A binder for this site on the DUF3562 domain-containing protein from Microbacteriaceae must cover leucine and phenylalanine side chains while accommodating the acidic, basic and polar groups around them, on two helices and a connecting loop. The binder here is a nanobody (VHH). All structures and binding effects described are predicted by computation rather than measured.

Target sequence: MDSKQEKNAVDDVVRRLEVRYADLPTGRVKSVVTECHGSLSDKPIRDFIPVLVEHAARSQLRAERDAAPFEAPHAA

Starting nanobody: EVQLVESGGGTVQPGGSLRLSCEVSGTSIRILFMGWDRQAPGKQRELVATILSNGGLLYADSVKGRFAISRDKDKNTVYLEMNNLKPEDTAVYYCDVAFIYRGSYRTFYSWGQGTQVTVSS

The predicted pose of the binder on its target:
């Protein structure tokens, strides 16, 4: 997979996750995907980068949702 | 700091089997994926197998049906069971990991020093 194909595939990850996490602030999904993609820049084999980036980004976004409960906060 | 320790390499005859292990040590980390790459002398490094934290598996076409990746859920340890080994499987095998430190939002990626696998006829 060349770098243009990789970028296009990662852009598709952003689009899919924006639909799944439409309740997050505009740009948050893209920011998370971009950070995950950059963090894997040292991985020598790039063939599965879009799959790995999507997995890492979904894990991060899920963790952010788990930190924001639906119920009103209790006294600290 | 994270450390990766590969083991289980060695020399076997064609048709033989080996089990590689890689222990990832570090305080307060959450594993995103673990896996194995390999590099033979004079050849490009290639992906062998990856296991995702959700249980998803990725394999190179050249090893499907012969190699099996697994993870010990109680440890940050990944295994590669290699069966029906062939001379073309001769390479240095590198363990790799992507993870998050507790309290951090940033993903980190590391790989080990490698373990030699030699399949001699």

Numbering is sequential along each chain, without an antibody scheme. Changes are always in the binder, and the residues they contact are the target's. Each design is built on, and compared with, the working design, which is the best so far.

Asp96Ala/Tyr105His changes CDR3, where Asp96 forms a salt bridge with target Lys43, and Tyr105 packs on Glu35 and hydrogen-bonds through backbone to Gln60. In this variant, predicted recognition of the target is poorer. No reliable pose emerges. Losing the charge partner of Lys43 is a plausible cause, although neither change is tested alone.

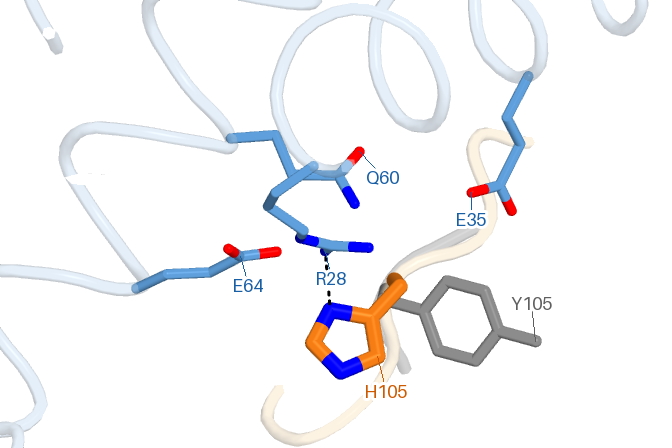
Tyr105His near target Arg28, Glu35, Gln60 and Glu64, with the old side chain gray, the new one orange and target residues blue. These views use one predicted model apiece and draw its polar contacts as dashes; the discussion ignores those that don't recur across predictions.

Ile100Arg replaces a CDR3 residue that only grazes target Gln60. Carrying it, the nanobody is predicted to be a stronger binder. Arg100 hydrogen-bonds to the backbone of Ala56, and binder Tyr109 gains contact with Pro44. The long hydrogen-bond donor probably reaches a carbonyl that isoleucine cannot engage. This becomes the working design.

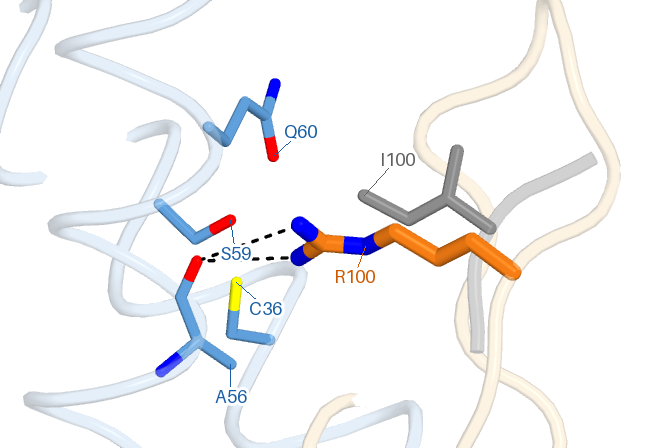
Ile100Arg near target Cys36, Ala56, Ser59 and Gln60.

Phe33Met/Ser53Thr alters a CDR1 ring lying against target Leu40, Lys43 and Leu52, and a CDR2 serine hydrogen-bonded to His55. Computed affinity decreases. The pose is uncertain, leaving open whether the missing ring or the added methyl group is responsible.

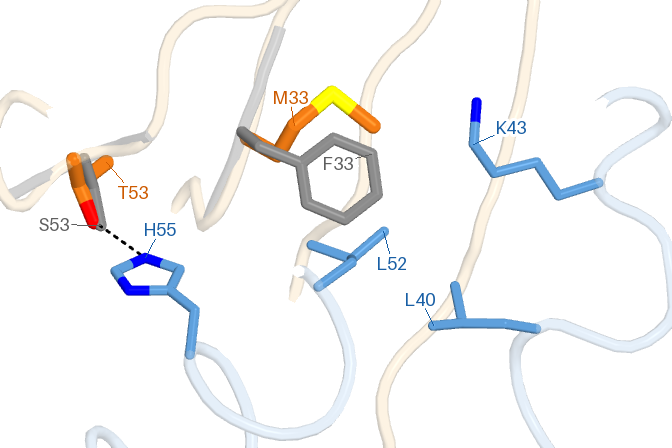
Phe33Met/Ser53Thr near target Leu40, Lys43, Leu52 and His55.

In Asn54Asp/Tyr105Arg, the outgoing CDR2 asparagine rests on target His55, and the tyrosine, in the current model, on Gln60, Ala63 and Glu64. The pair is predicted to enhance affinity. Asp54 stays on His55 and Arg105 on Gln60, while binder Tyr109 leaves Pro44. The new charges may suit their polar surroundings, but the contacts do not explain the gain. Both changes are carried forward.

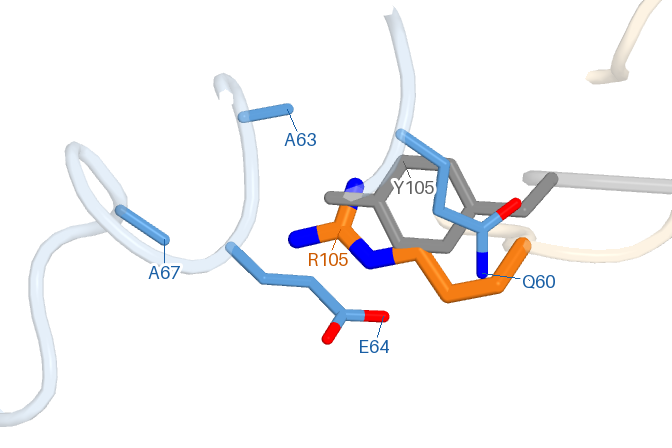
Tyr105Arg near target Gln60, Ala63, Glu64 and Ala67.

Arg100Tyr replaces the arginine that bonds to the target's Ala56 backbone and packs on Gln60. The predicted outcome is a loss. Tyr100 keeps the packing but not the hydrogen bond, which suggests that bulk alone is insufficient. Binder Arg105 shifts from Gln60 to Glu64, and Thr107 bonds to Gln60, evidently without compensating.

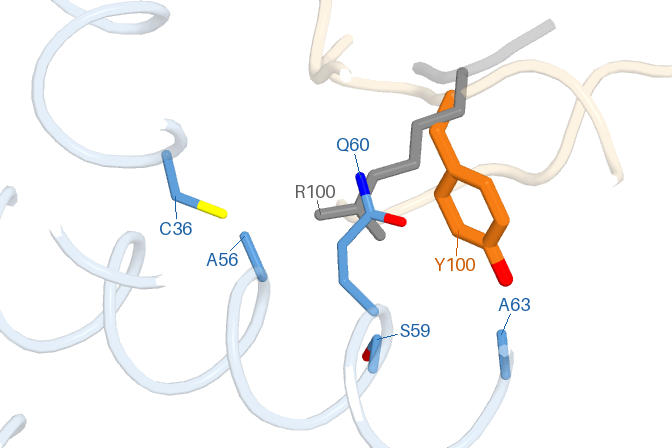
Arg100Tyr near target Ala56, Ser59 and Gln60.

Phe33Met/Arg105Leu changes the ring on target Leu40 and Leu52 and the arginine on Gln60. The variant is expected to bind much less strongly than the working design. Leu105 retains Gln60, but Met33 reaches only Leu52, so thinner hydrophobic packing may contribute. New contacts from binder Asp54 (a salt bridge to target Arg58) and Tyr109 (to Pro44) do not rescue it.

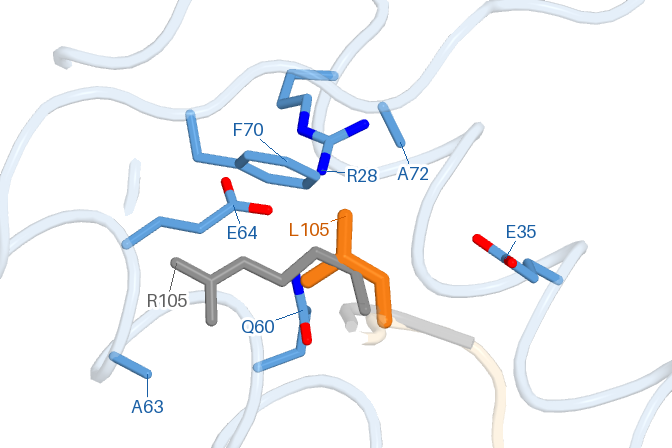
Arg105Leu near target Arg28, Glu35, Gln60 and Glu64.

Asp54Thr/Leu58Trp replaces CDR2 residues that pack on target His55 and Phe48, respectively. Predicted recognition is far poorer. No dependable pose is found; the indole may be too large beside Phe48, or the lost charge may matter.

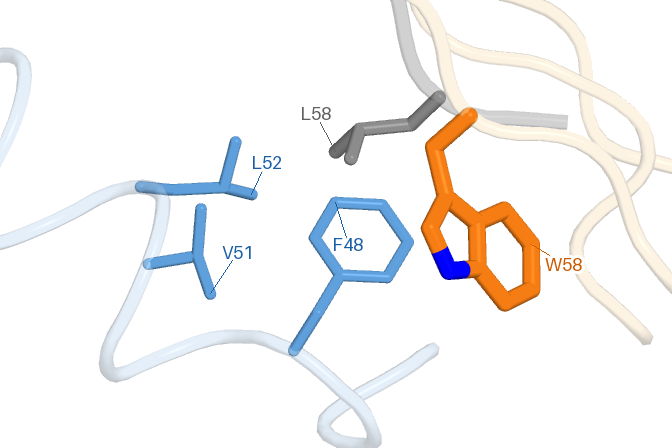
Leu58Trp near target Phe48, Val51 and Leu52.

Leu58Ile changes only the leucine on target Phe48. With it, the nanobody is probably a stronger binder, according to the model. Ile58 touches the same ring, so any advantage presumably lies in the fit of its β-branched shape. It joins the working design.

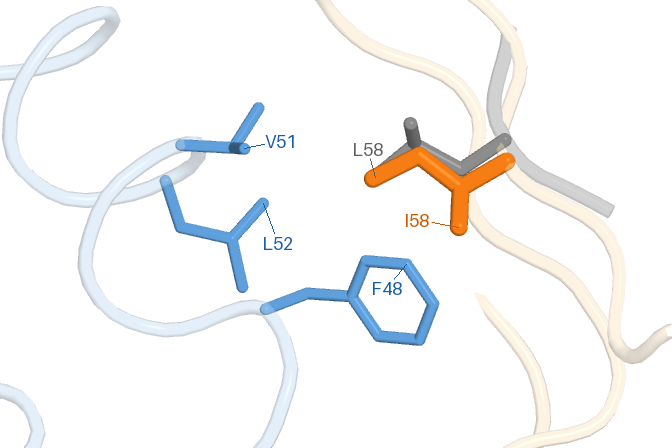
Leu58Ile near target Phe48, Val51 and Leu52.

Phe33Tyr/Arg105Glu adds a hydroxyl to the ring on target Leu40 and Leu52, and reverses a charge that now pairs with Glu64, lies near Arg28 and packs on Gln60. Predicted affinity falls sharply. Tyr33 retains both leucines, while Glu105 pairs with Arg28 but sits close to Glu64. Binder Asp37 loses its salt bridge to Lys43, and Thr107 its hydrogen bond to Glu35. Either a poorly accommodated hydroxyl or the reversed charge could unsettle the interface.

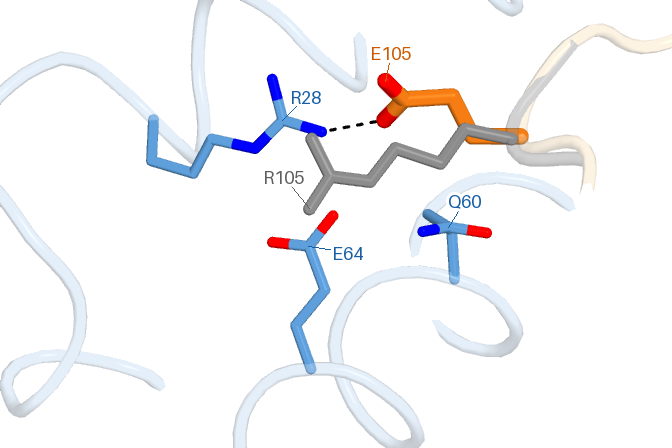
Arg105Glu near target Arg28, Gln60 and Glu64.

Arg30His/Thr107Trp alters a CDR1 residue with no steady contact and a CDR3 threonine that hydrogen-bonds to target Glu35 and Ser39. The pair seems to diminish modelled affinity greatly. His30 remains unengaged. Trp107 trades the hydrogen bonds for packing on Cys36, Ser39, Leu40 and Ala56, while binder Arg100 loses Ala56 and Gln60, and Arg105 loses Gln60. The indole may displace its neighbours in the loop.

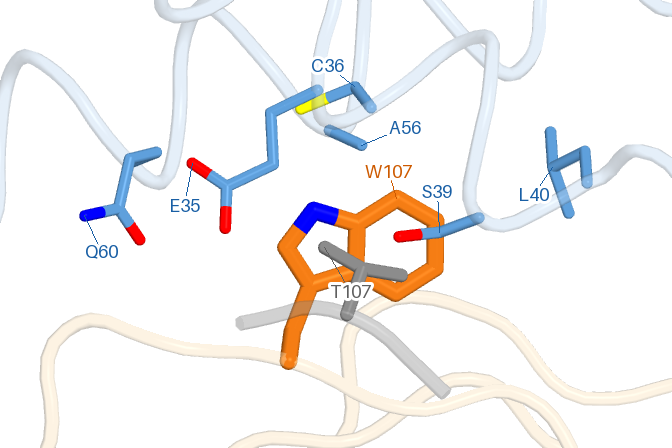
Thr107Trp near target Glu35, Cys36, Ser39, Leu40 and Ala56.

Ser53Arg replaces the serine hydrogen-bonded to target His55. The computed outcome is a large loss. Arg53 bonds to His55 only through backbone, and binder Thr107 loses a hydrogen bond to Glu35. A small hydroxyl side chain probably fits here better than a long cation.

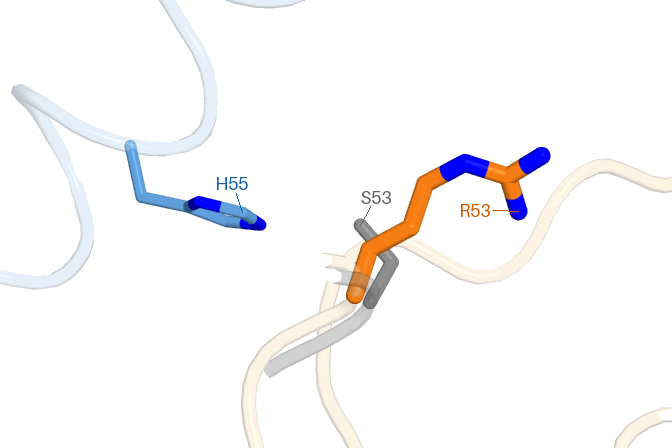
Ser53Arg beside target His55.

Phe33Ala removes the ring from between target Leu40 and Leu52. This variant is predicted to bind far less strongly. It yields no credible pose, and because the change is made alone, it points to Phe33 as a hydrophobic anchor.

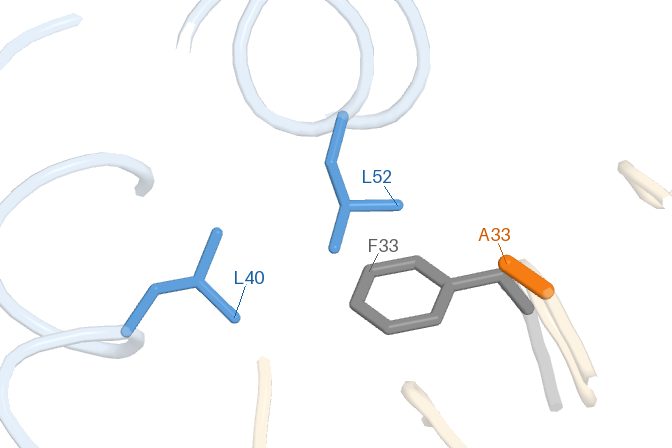
Phe33Ala near target Leu40 and Leu52.

Phe33Tyr/Arg100Lys changes both that ring and the arginine contacting target Ala56 and Gln60. Modelled recognition is much poorer. The pose is again unresolved, so the effects of the hydroxyl and the shorter cation cannot be separated structurally.

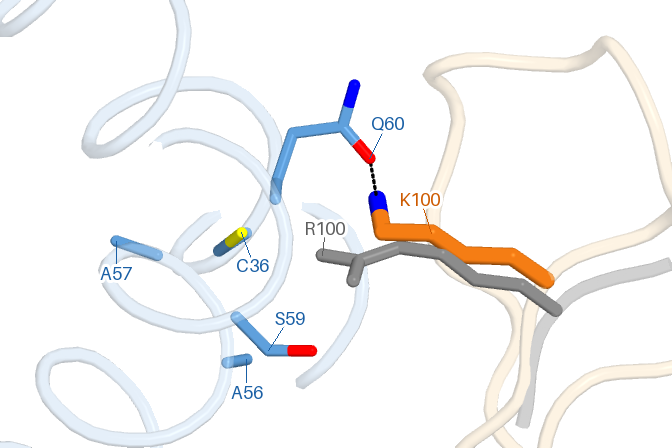
Arg100Lys near target Ala56, Ser59 and Gln60.

Arg100Lys alone replaces the same partner of target Ala56 and Gln60. The nanobody carrying it is expected to be a weaker binder. Lys100 packs on and hydrogen-bonds to Gln60 but misses the Ala56 backbone; binder Arg30 gains a bond to Ser59, and Thr107 loses one to Glu35. Positive charge thus seems no substitute for the guanidinium group. The milder loss also suggests that Tyr33 added to the cost of the preceding design.

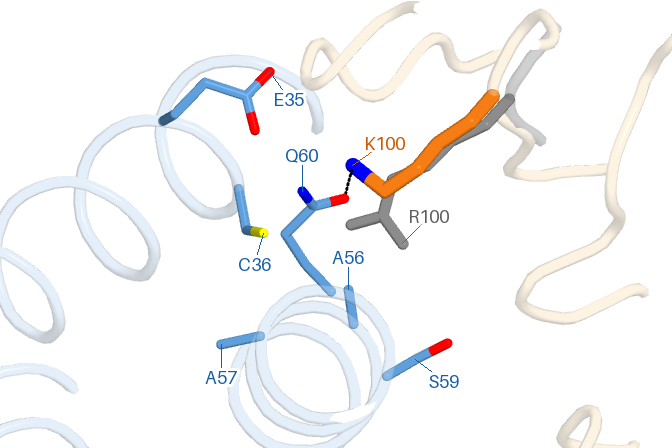
Arg100Lys near target Glu35, Ala56, Ser59 and Gln60.

Leu57Ile/Arg105Tyr changes a CDR2 residue without steady contact and the arginine beside target Arg28, Gln60 and Glu64. Predicted affinity is roughly maintained. Ile57 makes no steady contact either, and Tyr105 packs on Glu35 and Gln60. That packing, with relief from repulsion by Arg28, may offset the lost salt bridge. The working design is unchanged.

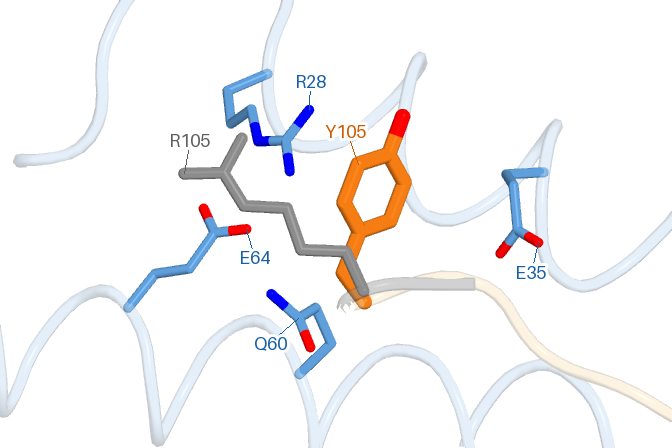
Arg105Tyr near target Arg28, Glu35, Gln60 and Glu64.

Arg30Trp/Ile58Met replaces the unengaged CDR1 arginine and the isoleucine on target Phe48. The combination appears to diminish computed affinity. Trp30 finds no steady partner, and Met58 touches Leu52 as well as Phe48, while binder Arg100 loses its packing on Gln60. Methionine's flexibility may be a cost, but the two changes are not separated.

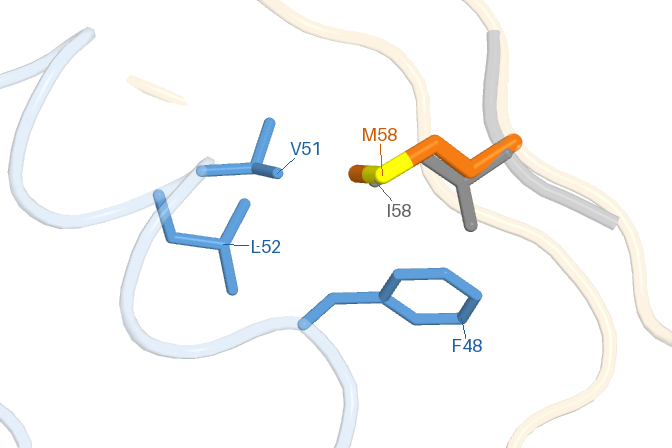
Ile58Met near target Phe48, Val51 and Leu52.

The best design overall carries Asn54Asp/Leu58Ile/Ile100Arg/Tyr105Arg. It is predicted to bind far better than the starting nanobody, with moderate confidence in the modelled interface.

Final nanobody: EVQLVESGGGTVQPGGSLRLSCEVSGTSIRILFMGWDRQAPGKQRELVATILSDGGLIYADSVKGRFAISRDKDKNTVYLEMNNLKPEDTAVYYCDVAFRYRGSRRTFYSWGQGTQVTVSS

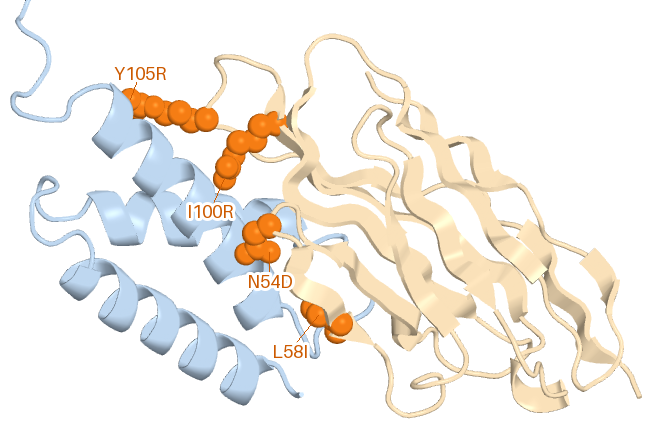
The final complex, with the target pale blue, the binder pale orange and side chains that differ from the start as orange spheres.

For this target, the predictions favor a closely fitted hydrophobic centre: phenylalanine at binder position 33 against target Leu40 and Leu52, and isoleucine at 58 against Phe48. Around it they favor arginine at 100 to reach the Ala56 backbone, serine at 53 beside His55, and retention of threonine at 107 beside Glu35 and Ser39. Binder Asp37 and Asp96 supply the charge opposite Lys43, while Arg45, Leu47, Tyr109 and Trp111 cover the target's loop, although none of these is tested alone. Position 105 appears to accept arginine or tyrosine, and Asp54 is supported only as part of a pair.

The predictions disfavor alanine at 33, arginine at 53, and lysine or tyrosine at 100. With less certainty, because these come in combinations, they also argue against methionine or tyrosine at 33, tryptophan or methionine at 58, tryptophan at 107, and removal of the acid at 96.